A phenylalanine on a helix, flanked by serines, a histidine and basic side chains, marked the binding site on this target, a response regulator from Rufibacter. All structures and outcomes here were model predictions, so experiments might tell a different story.

Target sequence: MGKVSLFRPLFFNIVKLAKRILLVDDDSSYLFILKHRIARIDASVRMVTAANGAEALGILEGDALRKEMPDIIITDIEMPVMGGIAFTREAARLGLVDFSRTRVILNSQGSRYGSIDWGTDHPGAAFFPKPLTEECLRGIFG

Starting minibinder: MTKEERKEIIKKLREYGFDIDEDKEGEAEDEIKKFVKNTIDPDDLIPKPNDPEWLKNAKKYFLELYLEEKEKEKEEKEEKQ

Here is the predicted structure of the unmutated complex.
């Protein structure tokens, strides 16, 4: 009768962990819609938005003070002030994200970025063209 | 809100990836009502000063739908008393 709890903490953590998502894009309409489309797939996620890479770095600095780190970053590449490539590279350099813990998704209008090898600078990063479809979102969060 | 304004909002929603059937506008409004009822955080419907005009209009429309749904729910509860 005591065996049920032996594996409960591990399975419970896998099933019930709430993901923290950082959405970075200078298009406020896209962010508004994307935030709510993600919530439709998984209402438990904790989302925060930023309009550029500099704002996103500030959010990550606050996260680090609270000993938090996003599970997923979805960022545009071309943004004013600081773009997505510079942002994620600087975040990693400062130790604010760890690519083994944070999944980085580059989401851009430009198709050229889909052919770039992100391997050494952004290991495991994925590219998706805008707009993210429901199918793509389920693949990211499923 | 005018019919034309609603059509523009639906067009923008599709451009940003909201899955709406373009050929049947009546069904599009029903899908938007479900989205508003089940998904939207009403605190996000407060327009921001820097929101583009279409988004300000969309937030107003979503708020109208949200309030209509809440009024229906209130009336249904009162009828059962």
């Amino acid at each position: 009768m005591g065996k049920v709890s032996l594996f409960r903490p591990l399975f419970f953590n896998i099933v019930k962990l709430a993901k923290r998502i950082l959405l970075v894009d200078d298009d406020s309409s896209y962010l508004f819609i994307l935030k709510h489309r993600i919530a439709r797939i998984d209402a438990s996620v904790r989302m925060v938005t930023a309009a550029n890479g500099a704002e996103a770095l500030g959010i990550l600095e606050g996260d680090a003070l609270r000993k938090e780190m996003p599970d997923i970053i979805i960022t545009d590449i071309e943004m004013p002030v600081m773009g997505g490539i510079a942002f994620t590279r600087e975040a990693a350099r400062l130790g604010l994200v760890d690519f083994s813990r944070t999944r980085v998704i580059l989401n851009s209008q430009g198709s050229r970025y889909g052919s770039i090898d992100w391997g050494t600078d952004h290991p495991g990063a994925a590219f998706f063209p805008k707009p993210l479809t429901e199918e793509c979102l389920r693949g990211i969060f499923g | 809100m005018t019919k034309e304004e609603r059509k523009e909002i639906i067009k923008k929603l599709r451009e940003y990836g909201f899955d709406i059937d373009e050929d049947k506008e009546g069904e599009a409004e029903d899908e938007i009502k479900k989205f508003v009822k089940n998904t939207i955080d009403p605190d996000d419907l407060i327009p921001k000063p820097n929101d583009p005009e279409w988004l300000k209009n969309a937030k107003k429309y979503f708020l109208e739908l949200y309030l209509e749904e809440k009024e229906k729910e209130k009336e249904e509860k009162e009828e059962k008393q």

Each mutant was compared with the parent sequence, meaning the best design up to that point. Swaps always refer to the binder.

G17K/I40K/F62M yielded a binder predicted to grip the target far less firmly. The binder's G17 backbone had hydrogen-bonded to target R37, while I40 and F62 lay against target H36 and F32. No reliable complex emerged, perhaps because the lysines brought positive charge to an already basic helix.

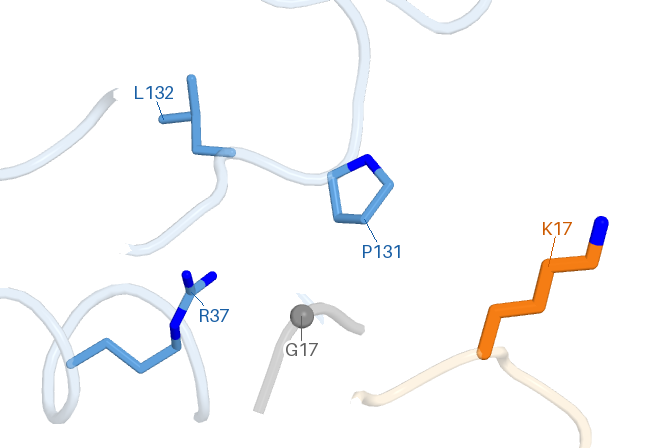
G17K overlaid on the parent pose near target R37 and P131, with the old residue gray, the new one orange and the target blue. Here and below, any dashes link polar atoms that lie close in one sampled model; the text counts only contacts that most of the models share.

T39K/L45V produced much looser modelled binding, with no dependable pose. Binder T39, on helix 2, had nestled against target H36, A39 and R40, and loop residue L45 against target F32. Lysine may have repelled the arginine, and valine may have fallen short of the ring.

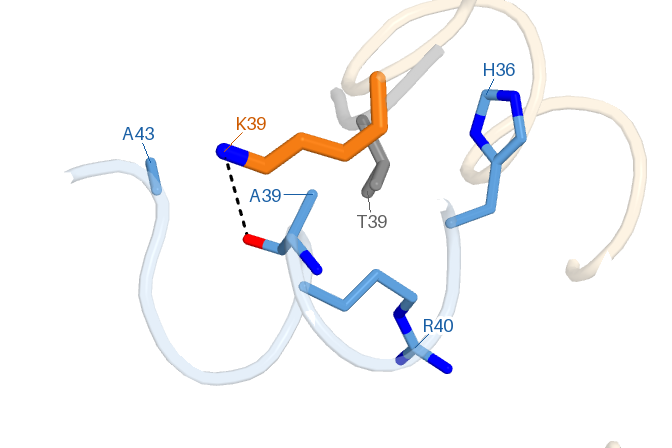
T39K beside target H36, A39 and R40.

With L13Y/D41Q/F62M engineered in, the target was predicted to find the binder a looser partner. Binder L13, on helix 1, had packed against target I33, D41 had grazed target H36, and F62 had met target F32. Tyrosine might have crowded the isoleucine, but the docking was too uncertain to tell.

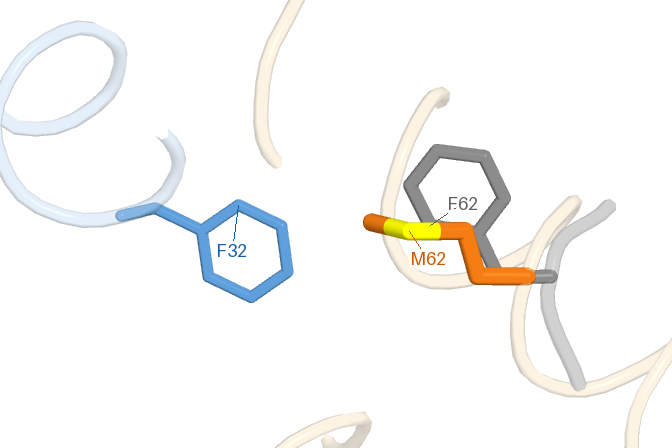
F62M superimposed on the parent pose beside target F32.

D41N/L55D/F62W left the computed hold far looser and the binder's placement unresolved. On binder helix 3, L55 and F62 had both contacted target F32. Putting a carboxylate and a bulkier ring there seemed likelier to hurt than altering the peripheral D41.

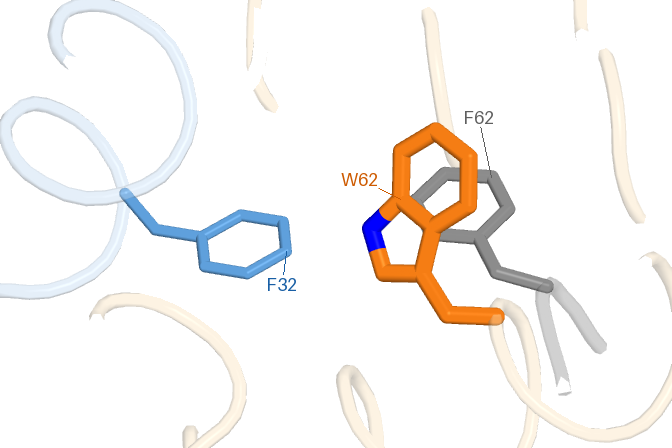
F62W laid onto the parent pose next to target F32.

D51Y amounted to a large downgrade in predicted binding. This binder loop aspartate had only brushed target S28, yet the mutant had no convincing pose. That faint contact did not explain the loss.

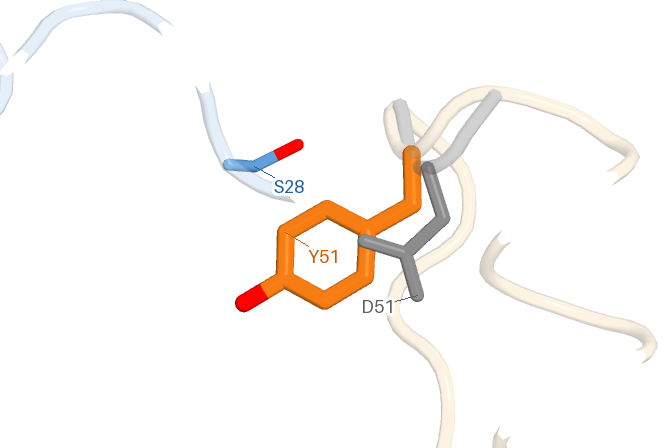
D51Y near target S28.

Once T39I/D44N/L55Q was introduced, the binder became much weaker in the model, without a settled orientation. Binder D44 had formed a salt bridge with target K35 and a hydrogen bond with target H36. Losing its charge was one plausible cost, alongside enlarging T39 and making L55 polar beside target F32.

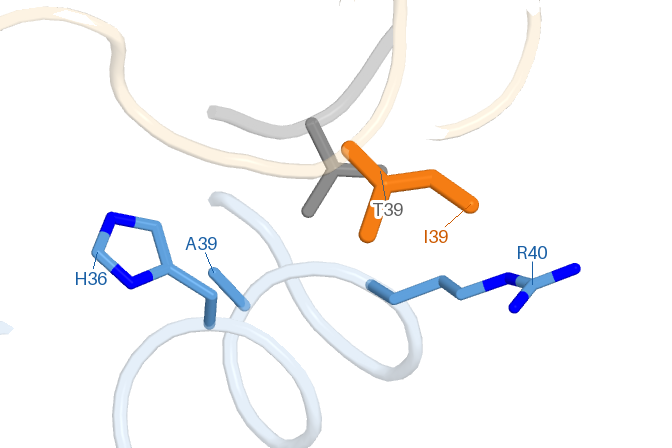
T39I overlaid on the parent pose by target H36, A39 and R40.

F18S/F35Q gave a far feebler predicted grip and no trustworthy complex. Binder F18 had skimmed target R37 and R40, while F35 rested on target H36. Replacing both rings with polar groups probably removed packing, possibly within the binder too.

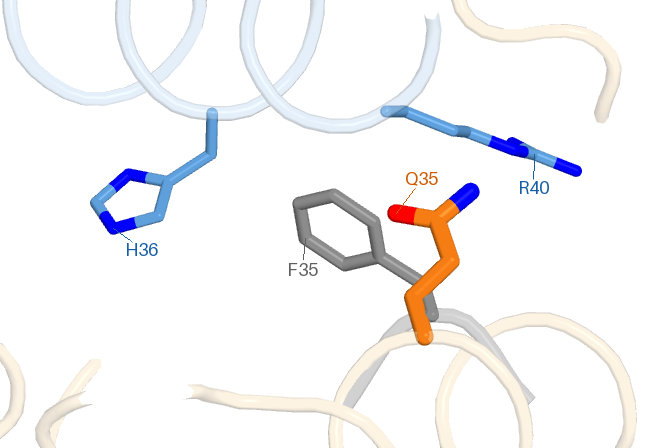
F35Q placed on the parent pose near target H36 and R40.

T39N/F62V resulted in much looser computed binding, with the docking left uncertain. Asparagine lacks the methyl group that threonine may have used against target H36, A39 and R40, and valine offered less reach toward target F32.

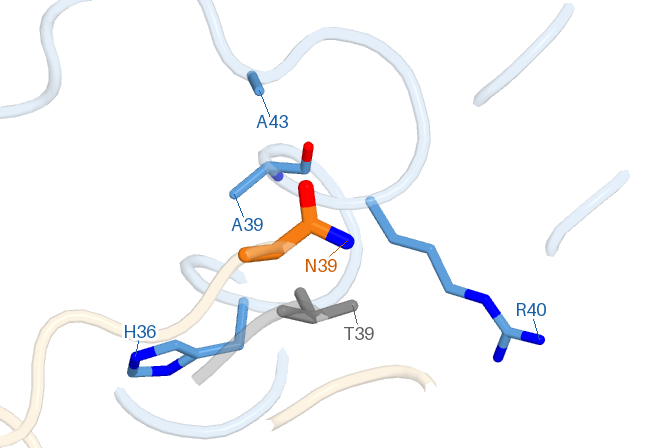
T39N superimposed on the parent pose beside target H36, A39 and R40.

With F18L, the target gained a tighter predicted partner. Where the binder's loop phenylalanine had made only glancing contact, leucine packed against target R37, perhaps fitting its aliphatic stem better. Binder T39 traded packing on target A39 and R40 for a hydrogen bond to H36, and binder I40 shifted from target H36 to A39. This mutant became the parent sequence.

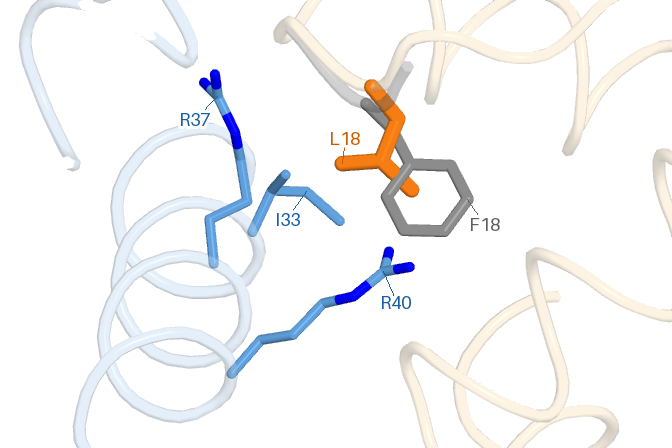
F18L among target I33, R37 and R40.

D30E/D44E/F62M left the modelled hold tighter. Binder E44 kept the salt bridge to target K35 and made a hydrogen bond to target H36 that the parent sequence had lost, plausibly through its longer reach. Binder position 30 had no steady contact either way, and M62 only grazed target F32. Nearby, binder T39 and I40 regained their original packing. No swap could be credited alone, and all three were carried forward.

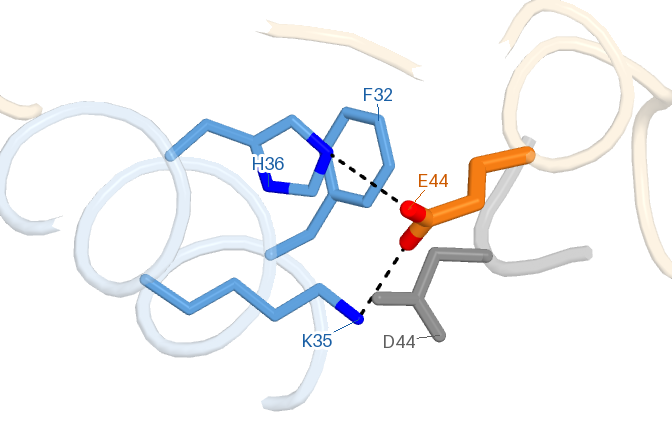
D44E beside target F32, K35 and H36.

T39D was a major downgrade to predicted binding. Aspartate lost threonine's packing against target H36, A39 and R40, and binder K34 ended up close to the like-charged target R40. Even beside an arginine, this spot apparently needed a snug fit more than a negative charge.

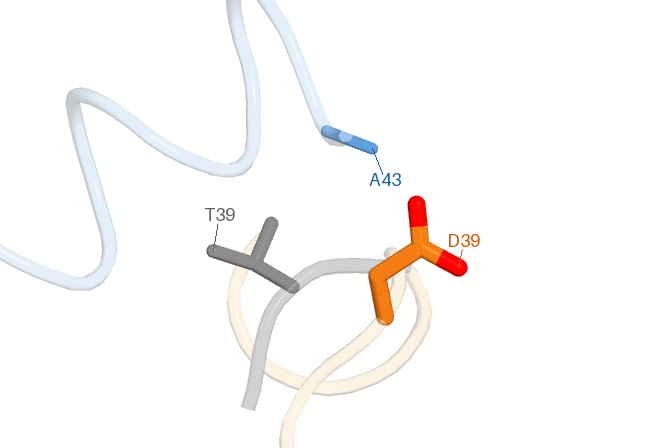
T39D near target A43, with the parent binder laid onto the new pose.

Once L55F/K59W went in, the binder was predicted to be far weaker and could not be placed reliably. Binder L55 had been lying against target S29, and K59 against target F32. The aromatic replacements may have been too bulky for this face of helix 3.

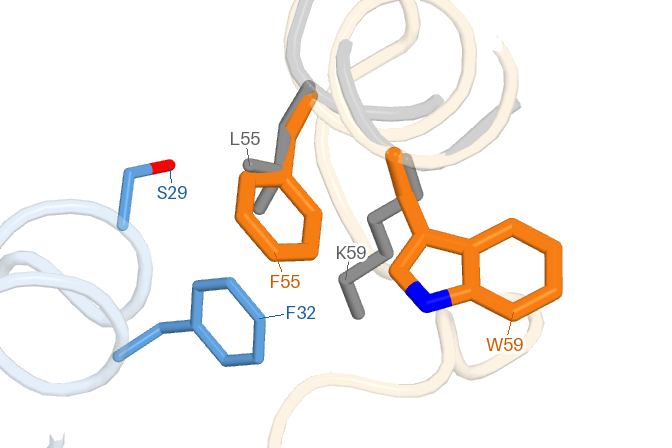
L55F/K59W overlaid on the parent pose by target S29 and F32.

K34D/P52D yielded a binder expected to grip more firmly. On binder helix 2, a lysine that had brushed target R40 became an aspartate that formed a salt bridge with it. In the binder loop, D52 turned proline's faint contact with target S29 into a hydrogen bond, though it sat near the like-charged target D27. Either new bond could have helped, and both swaps joined the parent sequence.

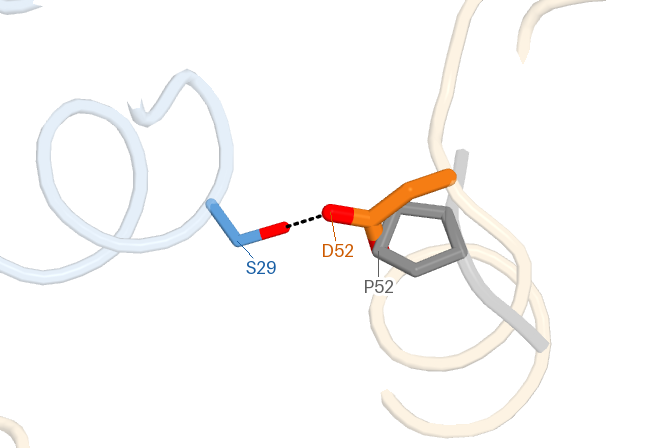
P52D next to target S29.

G17N/I40T produced far looser predicted binding and no credible pose. Binder G17 had supplied a backbone hydrogen bond to target R37, and I40 had covered target H36. Asparagine may have distorted the loop, while threonine offered less nonpolar surface.

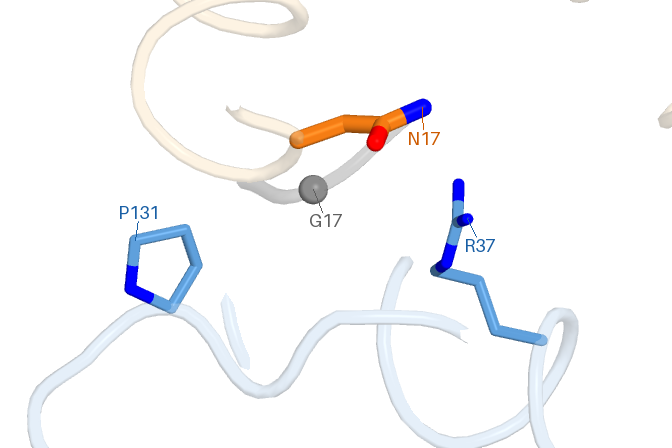
G17N near target R37 and P131.

With L13I/G17P built in, the target had a much looser modelled partner, of uncertain placement. Proline restricts the backbone and could have spoiled the bond to target R37. Isoleucine's branching might also have disturbed the packing against target I33.

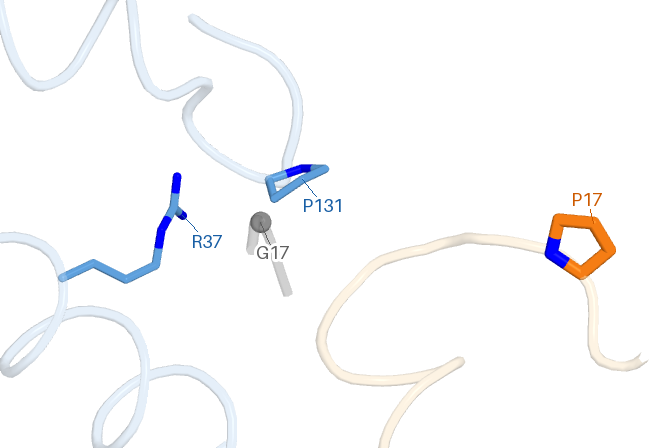
G17P laid onto the parent pose near target R37 and P131.

G17S left the computed hold far looser, again without a dependable complex. This swap isolated the binder glycine, and even a small side chain was costly. The backbone's approach to target R37 probably required either glycine's unusual torsion angles or its minimal size.

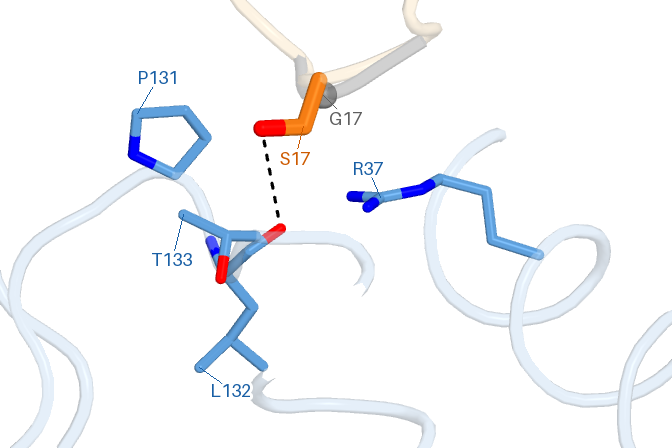
G17S beside target R37, P131, L132 and T133.

L13R/D52E came out as a steep downgrade in the prediction, with no clear docking. Arginine put a charge where binder L13 had met the nonpolar target I33, and glutamate may have overshot the hydrogen bond to target S29.

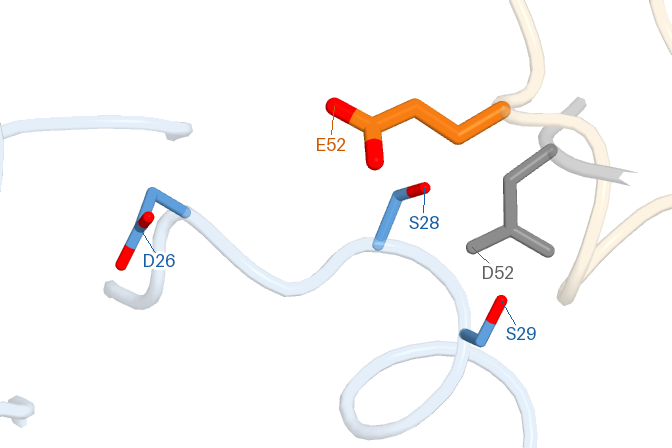
D52E superimposed on the parent pose near target D26, S28 and S29.

Once M62F was introduced, predicted binding became neither appreciably tighter nor weaker. The restored ring packed against target F32 and I33, which methionine had only skimmed, and binder I40 and W54 gained packing too. Those extra contacts brought no evident benefit, so the parent sequence kept M62. This also hinted that F62M had mattered little in earlier mutants.

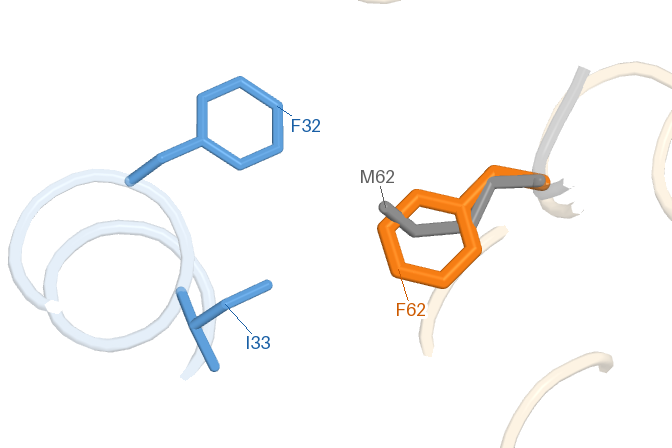
M62F beside target F32 and I33.

E44Y yielded a much less firm modelled grip. Binder E44 had packed against target F32, paired with K35 and hydrogen-bonded to H36, whereas tyrosine merely leaned on that histidine. Ring packing apparently could not replace the carboxylate's polar bonds.

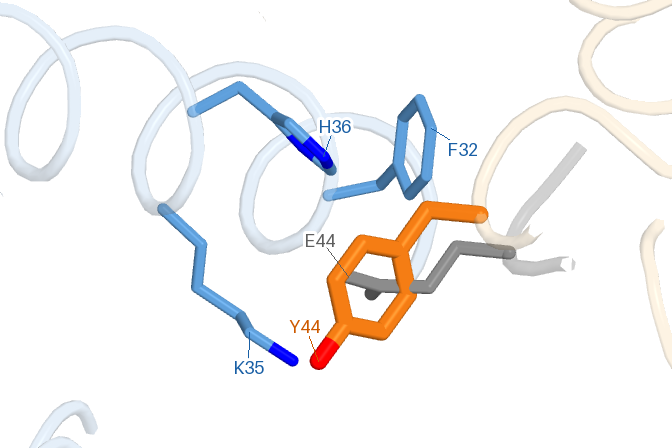
E44Y among target F32, K35 and H36.

The best design overall carried F18L/D30E/K34D/D44E/P52D/F62M. It was predicted to bind far better than the start, with a confidently modelled interface.

Final sequence: MTKEERKEIIKKLREYGLDIDEDKEGEAEEEIKDFVKNTIDPDELIPKPNDDEWLKNAKKYMLELYLEEKEKEKEEKEEKQ

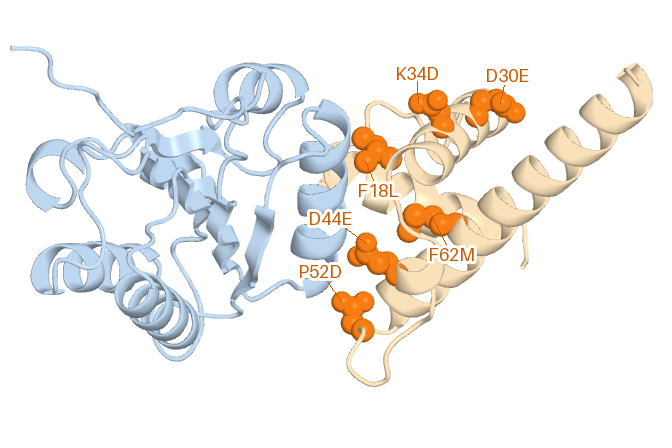
The final complex, with the target pale blue, the binder pale orange and side chains changed from the start shown as orange spheres.

Taken together, the predictions favored close nonpolar packing along the target helix, with acids placed to meet its basic side chains. Binder L13 covered target I33, binder L55 and K59 lay against target F32, and binder F35, T39 and I40 gathered around target H36. Binder Y16, never swapped, spanned target D27, S29, Y30 and I33. Among the acids, binder E44 paired with target K35, binder E31 and D34 with target R40, and binder D52 hydrogen-bonded to target S29.

Single swaps gave the clearest modelled preferences in the binder: glycine at 17 and leucine at 18 beside target R37, threonine over aspartate at 39, and an acid over tyrosine at 44 and 51. Position 62 accepted methionine or phenylalanine. Less certainly, since these swaps came in groups, the predictions argued against new positive charges near the basic helix, polar replacements at 13, 35, 40 and 55, and bulky aromatics at 55 and 59.